The binder covers a surface of helix and loops on a C-type lectin domain-containing protein from oysters (Ostreidae), where exposed hydrophobic side chains lie among charged ones. All structures and binding effects described here are predicted by computation rather than measured in a laboratory.

Target sequence: MNGEKNYFGLFFVILAILQTASGHNCYHGWAPYKSHCYYLSTTEVTLKEALEACYNMRADLLEVKDRMEERWLELQFKIRGYVHGVWLGYSDLLQENQFLTISNAEPLNYKHWNSGEPSNTNGREHCVGYSMGTKNWNDCYCTGKLNYVCKK

Starting binder, a 71-residue minibinder: MTIKEKIIDIIKIIFYLLLVLDSGEYPAKEVKKALRKAGKFLKKALDEYKDNPEDKKRFEKFLKKIEKIAQ

In silico complex, binder last:
């Protein structure tokens, strides 16, 4: 290699390639994790309102893939000062005690229910929240208000 | 837009309507009417869906339960 011109130009090309190869860029205000982008809400809303918000952002309400994703999310929840909990995109509204993903009506794969959950108190807890207090999942009223996360 | 993608969109709409029904904010009769219409769209899409028999069976089970709720 004999030209500083060639070395200097090659250096910038390598940097551009490394930036594009380093992963997925997320829209401003979204947090990147692996191949996904996450919008973590600043407000607490009903599940209906959370679904509306995620749909309008062309994303899905959070469905947790595995424990690693959940641990990263837990850190994000703490950083943002979440107090009560976070909606998860699961419901048994179609059939009591059969929780499905809201995105495509599939049985849940990864699960992190609190001991004794889902309790299905009075047959009226058809929605799912991650609880900041217990650091796992419970069923709850869909008309409650929690933070939400959109994932795309 | 694939037929499966259309089915998935209809499923999301149906869950939204189930949430509206559960909330009690609207007359149940009107929400059930909307559910019946959504169920008809789902049935049409399922009649065209041929790619995956397990998915089709799962979606047909979903539709059957919606028809019961929307009665």
């Amino acid at each position: 290699m004999n030209g500083e011109k060639n070395y200097f130009g090659l250096f910038f090309v390598i940097l551009a390639i490394l930036q594009t190869a380093s992963g997925h860029n997320c829209y401003h205000g979204w947090a990147p994790y692996k191949s996904h982008c996450y919008y973590l809400s600043t407000t607490e809303v009903t599940l209906k309102e959370a679904l509306e918000a995620c749909y309008n952002m062309r994303a899905d309400l959070l469905e947790v893939k595995d424990r690693m994703e959940e641990r990263w999310l837990e850190l994000q929840f703490k950083i943002r000062g979440y107090v009560h909990g976070v909606w998860l995109g699961y419901s048994d509204l179609l059939q009591e005690n059969q929780f499905l993903t809201i995105s495509n009506a599939e049985p849940l794969n990864y699960k992190h229910w609190n001991s004794g959950e889902p309790s299905n108190t009075n047959g009226r807890e058809h929605c799912v929240g991650y609880s900041m207090g217990t650091k796992n999942w419970n069923d709850c009223y869909c008309t409650g208000k929690l933070n939400y996360v959109c994932k795309k | 837009m694939t037929i499966k993608e259309k089915i998935i969109d209809i499923i999301k709409i149906i869950f939204y309507l189930l949430l509206v029904l559960d909330s009690g904010e609207y007359p149940a009769k009107e929400v059930k009417k909307a559910l019946r219409k959504a169920g008809k769209f789902l049935k049409k899409a399922l009649d065209e869906y041929k790619d995956n028999p397990e998915d089709k069976k799962r979606f047909e089970k979903f539709l059957k339960k919606i028809e019961k709720i929307a009665q």

Substitutions are always in the binder, and each variant is made from the best design so far and compared with it.

If we swap in R58->D, does the binder hold the target any differently? R58, in helix 3, forms a salt bridge with the target's E106 and hydrogen-bonds to the backbone of its N104 and A105. Yes, it is predicted to lose hold. D58 makes no lasting contact, probably because aspartate is short and shares the charge of E106.

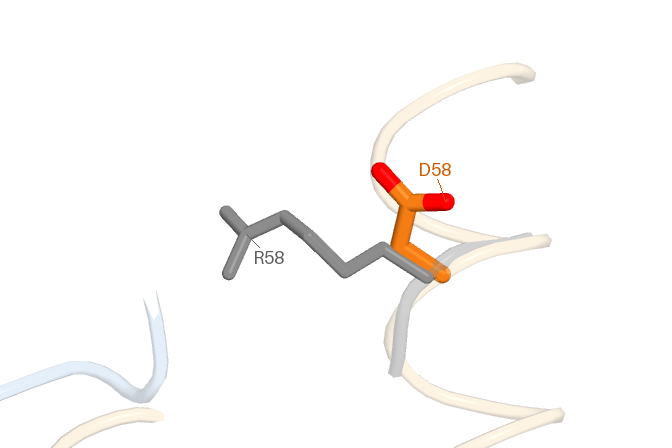
R58->D, with the old binder laid onto the new pose and the old side chain gray, the new orange and target residues blue, though none is near enough to draw here. The close-ups each come from a single predicted structure, whose polar contacts are dashed; the description keeps to bonds found in a majority of the models.

How would K12->M + F15->L + L18->V change engagement with the target? In helix 1, K12 pairs with the target's D60, F15 rests on its L100, I102 and A105, and L18 on its L93 and L94. Predicted engagement weakens greatly. No reliable pose emerges, so blame cannot be assigned, though losing a charge pair while shrinking hydrophobic side chains is plausibly costly.

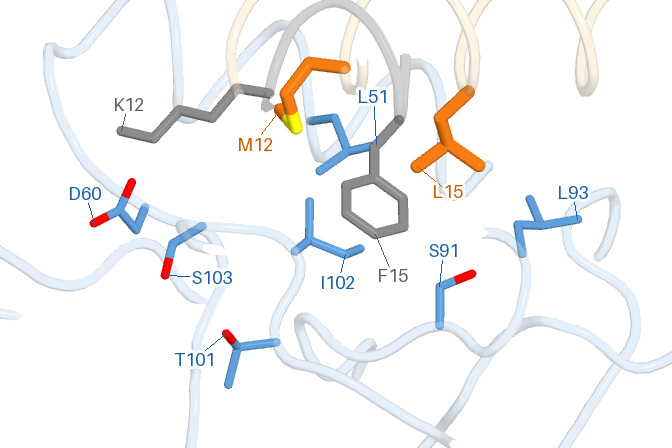
F15->L and K12->M near the target's D60, L93 and I102.

Does F15->Y + V20->E + K65->L strengthen, weaken or preserve binding? F15 lies on the target's L100, I102 and A105, V20 grazes its K48, and K65, in helix 3, touches its L94 and hydrogen-bonds to Q95 and Q98. It strengthens binding, by this estimate, and all three substitutions are kept. Y15 retains I102 and A105, E20 forms a salt bridge with K48, and L65 lies against L94 and Q95 without hydrogen bonds. The new charge pair may help, but its effect is not isolated.

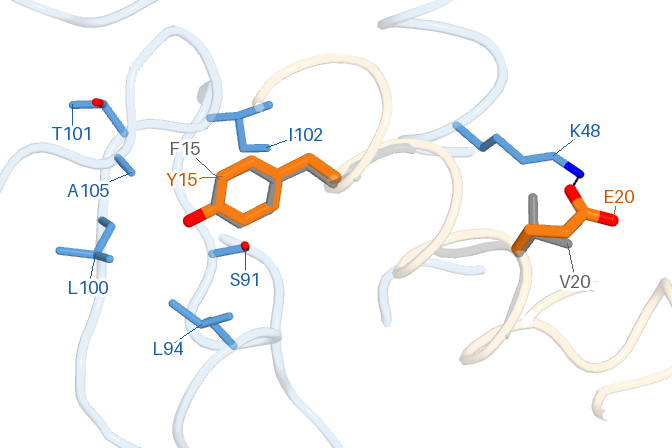
F15->Y and V20->E with the target's K48, I102 and A105.

Does the R58->V variant lose affinity? R58 still grips the target's loop from N104 to E106. Yes, the predicted loss is large. The binder has no dependable pose. Since valine is uncharged, losing arginine's reach and polar bonds seems damaging even without repulsion.

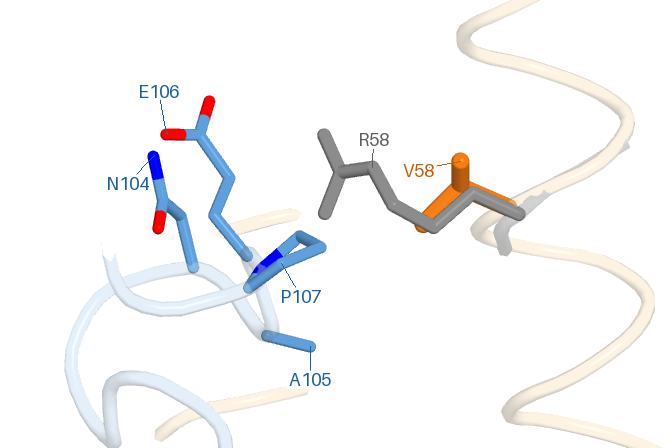
R58->V laid onto the earlier pose, beside the target's N104, A105 and E106.

With K12->N + Y15->N, does the binder's hold change? K12 contacts the target's Y55, D60 and S103, while Y15 covers its I102 and A105. Yes, the predicted hold is far weaker. N12 loses the salt bridge and only brushes I102 and S103. N15 hydrogen-bonds to the I102 backbone, which apparently cannot repay the lost charge and ring.

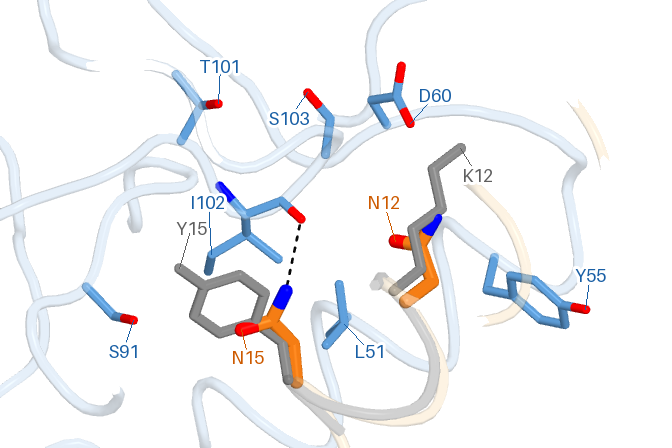
Y15->N and K12->N near the target's Y55, D60 and I102.

How would I8->L + I66->M affect engagement? I8 rests on the target's N104, and I66 on its L94. Predicted engagement strengthens, and both are carried forward. L8 stays on N104, while M66 scarcely reaches L94. The contacts do not explain the gain.

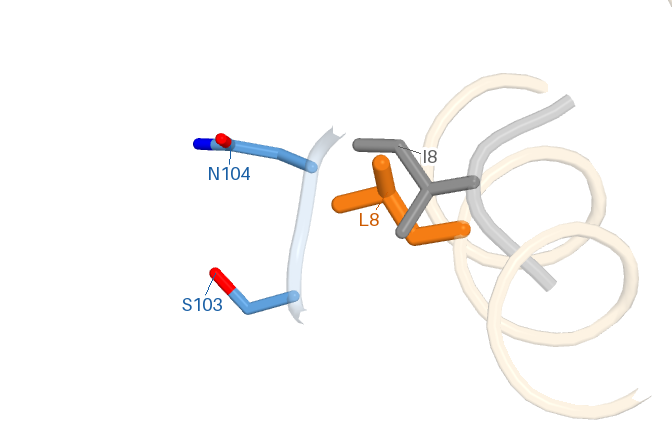
I8->L beside the target's S103 and N104.

What is the best estimate of how Y16->F + L65->M affects binding? Y16 lies against the target's K48 and E52, and L65 against its L94 and Q95. Predicted binding stays about the same, and neither is adopted. Both new residues keep those partners, suggesting that the tyrosine hydroxyl adds little.

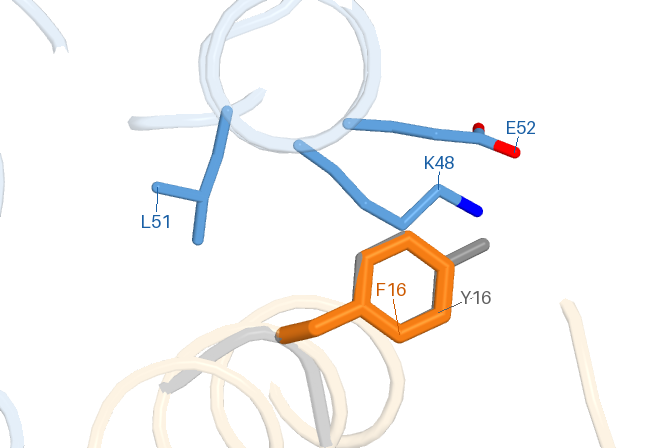
Y16->F with the target's K48, L51 and E52.

Does the Y16->I variant lose affinity? The Y16 ring sits on K48 and E52 of the target's helix. No, it gains predicted affinity and becomes the best design so far. I16 keeps both neighbors and also reaches the target's L51, although the binder's E25 loses a salt bridge to K48. A compact, branched side chain probably fits this helix better than a ring.

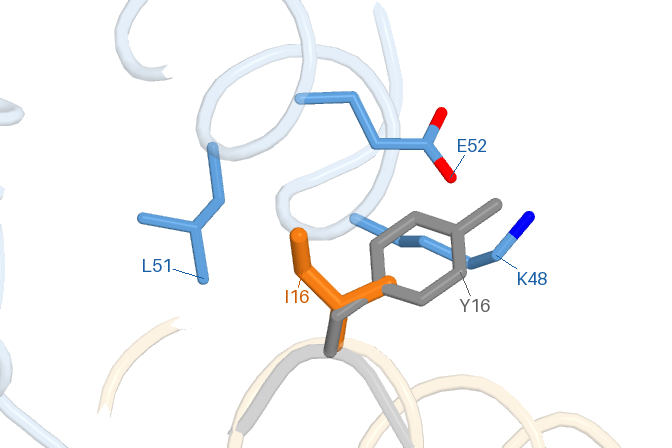
Y16->I with the target's K48, L51 and E52.

If we swap in L8->Y + L46->I + F62->R, is the hold any different? L8 touches the target's N104, L46 in helix 2 has no stable target contact, and F62 lies on the target's L94 and A105. Yes, the modelled hold weakens. Y8 stays on N104 and I46 stays clear, while R62 adds L100 and a hydrogen bond to the A105 backbone. Placing a charge among leucines may be the cost.

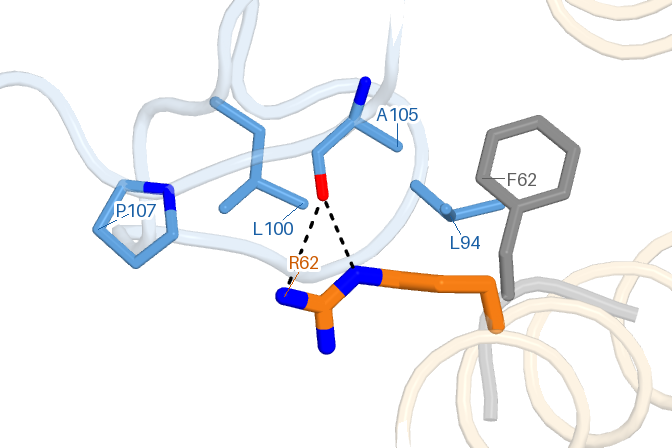
F62->R among the target's L94, L100 and A105.

How would F62->R alone change engagement? The F62 ring spans the target's L94 and A105. Predicted engagement weakens. R62 again reaches L100 and bonds to the A105 backbone, but the binder's R58 no longer rests on A105. Extra contacts need not help: this nonpolar patch probably suits a ring better than a charge.

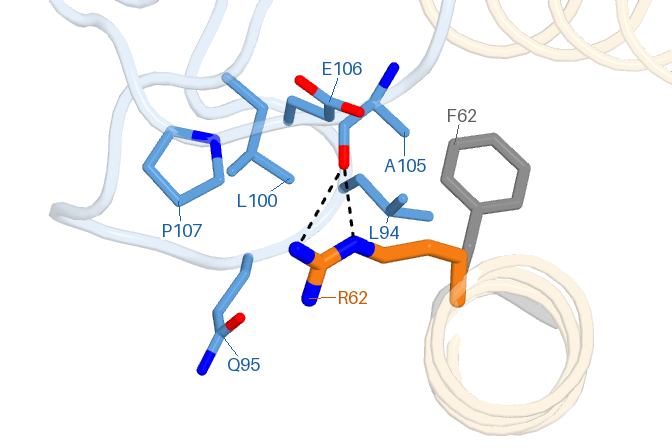
F62->R near the target's L94, L100, A105 and E106.

Would L8->Y + F62->R strengthen, weaken or preserve binding? L8 meets the target's N104, and F62 its L94 and A105. It weakens binding, by this estimate. Y8 remains on N104 and R62 makes the same contacts as when introduced alone, so tyrosine does not appear to rescue it.

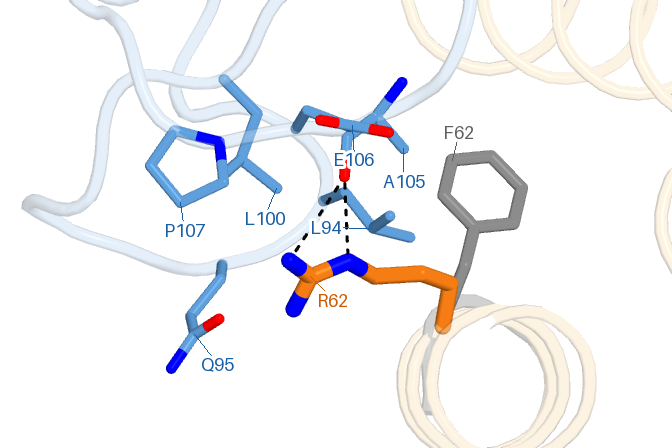
F62->R with the target's L94, Q95, L100 and A105.

Does the I16->R + F62->M variant lose affinity? I16 fits against the target's K48, L51 and E52, and F62 against its L94 and A105. Yes, predicted affinity falls. R16 forms a salt bridge with E52 but leaves K48 and L51, and M62 keeps only L94. The lost packing likely outweighs the new charge pair.

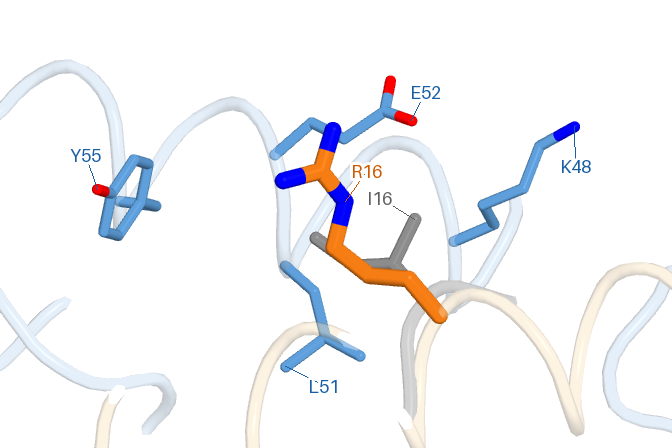
I16->R near the target's K48, L51, E52 and Y55.

With K12->Y + S23->N + I69->W, does the binder hold on differently? K12 pairs with the target's D60 and leans on its Y55, S23 skims its T143, and I69 touches its L94. Yes, the predicted hold is much weaker. Y12 lies on L51, Y55 and I102, N23 meets T143, and W69 trades packing on L94 for a backbone hydrogen bond. The missing D60 salt bridge is one suspect, and tryptophan's bulk another.

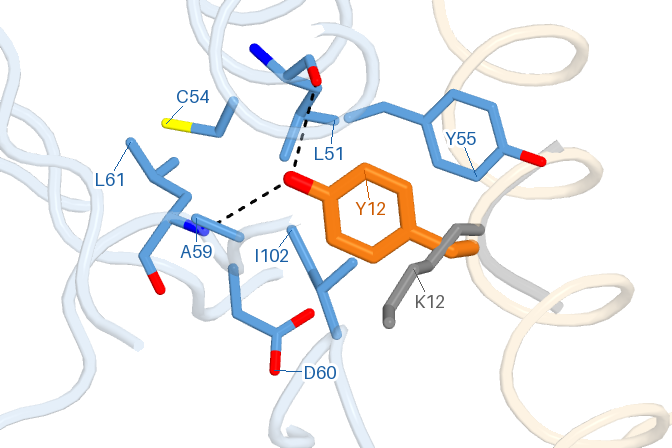
K12->Y with the target's L51, Y55, D60 and I102.

How would L8->F + R58->I + L65->F alter engagement? L8 touches the target's N104, R58 bonds to its N104 to E106 loop, and L65 meets its L94 and Q95. Predicted engagement drops sharply. Both phenylalanines keep the old partners, but I58 only grazes the loop. Given the earlier results at position 58, losing arginine is the likeliest cause.

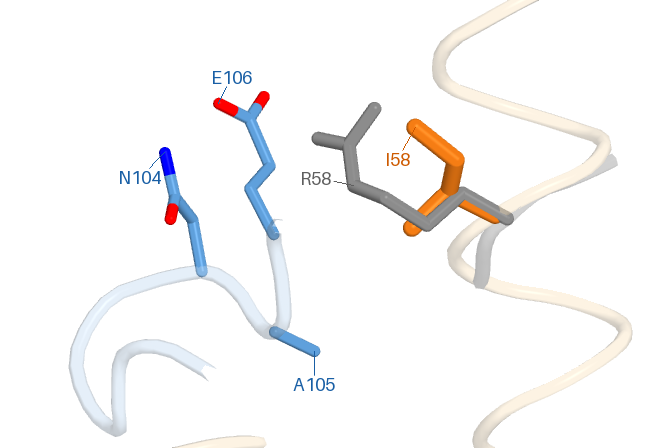
R58->I beside the target's N104, A105 and E106.

Does D9->V + L19->M strengthen, weaken or preserve binding? D9 hardly touches the target's Y55, whereas L19 nestles among its L47, K48, L93 and C142. It greatly weakens binding, by this estimate. V9 remains marginal, M19 exchanges C142 for L51, and the binder's K12 slips off Y55. Leucine's shape may matter, but these modest shifts do not clearly explain so large a loss.

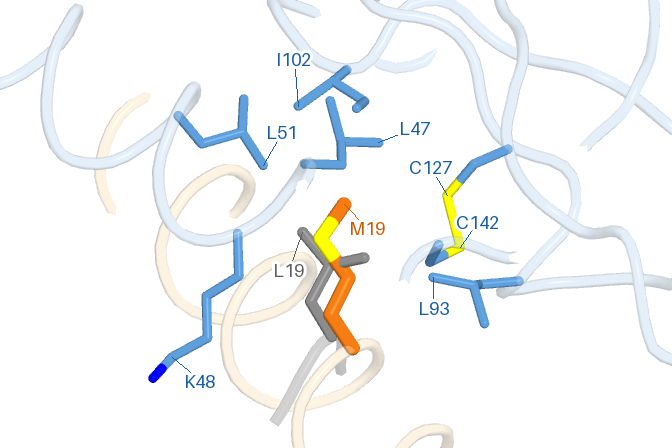
L19->M among the target's L47, K48, L51, L93 and C142.

Does the R58->Y + I69->Y variant lose affinity? R58 ties down the target's N104 to E106 loop, and I69 rests on its L94. Yes, predicted affinity falls steeply. Y58 touches only the target's P107. Y69 hydrogen-bonds to the backbone of L93 and L94, which seemingly cannot replace arginine's bonds.

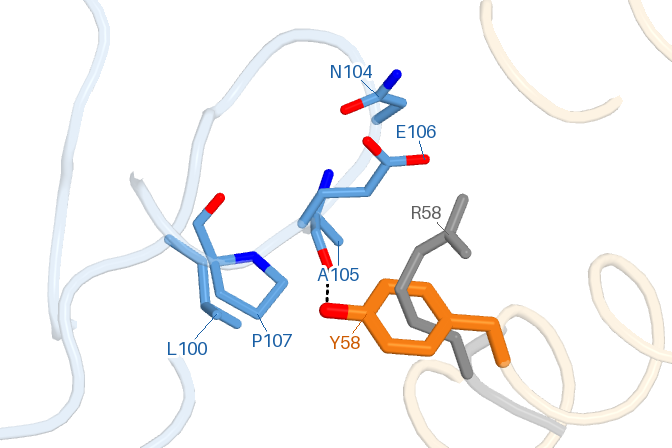
R58->Y near the target's N104, A105, E106 and P107.

If we swap in K12->E + F59->L + F62->L, does the hold change? K12 contacts the target's D60 and Y55, F59 brushes its N104, and F62 covers its L94 and A105. Yes, the predicted hold is far weaker. No trustworthy pose remains. Glutamate facing D60 could repel it, though the lost rings may also contribute.

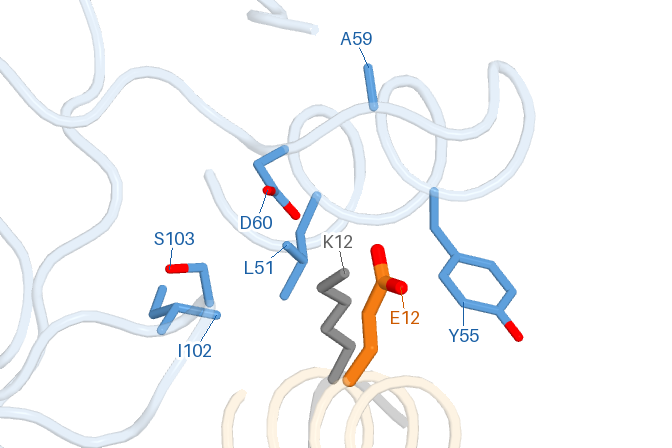
K12->E laid onto the earlier pose, near the target's Y55 and D60.

The best design overall carries I8->L + F15->Y + Y16->I + V20->E + K65->L + I66->M. It is predicted to bind far better than the start, with a confidently modelled interface.

Final binder: MTIKEKILDIIKIIYILLLELDSGEYPAKEVKKALRKAGKFLKKALDEYKDNPEDKKRFEKFLKLMEKIAQ

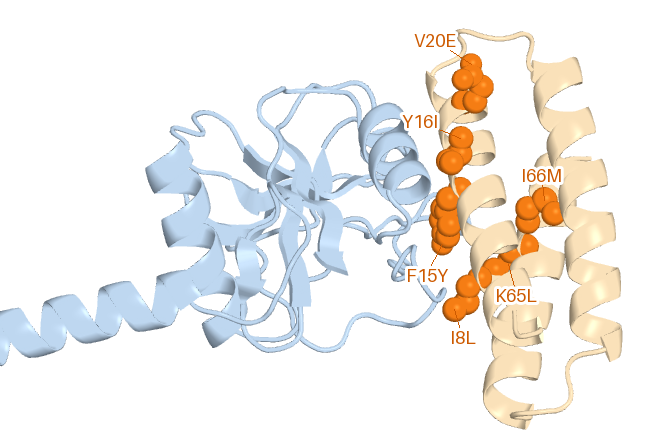
The final complex, with the target pale blue, the binder pale orange and side chains that differ from the start as orange spheres.

The predictions favor hydrophobic packing by helices 1 and 3, flanked by well-placed charges. Arginine at binder position 58 has the strongest support, bonding to the target's E106 and the neighboring backbone. Lysine at 12, facing the target's D60, and glutamate at 20, facing its K48, also appear favored, although neither was tested alone.

Between the charges, the predictions favor isoleucine at binder position 16 against the target's L51, aromatic rings at 15 on its I102 and at 62 on its L94 and A105, and leucines at 18 and 19 around its L93. The binder's L65 and I69 further cover L94, and its L8 rests on N104. They argue against replacing the binder's R58 or K12, putting arginine at 62, or giving up close hydrophobic packing for an extra polar bond.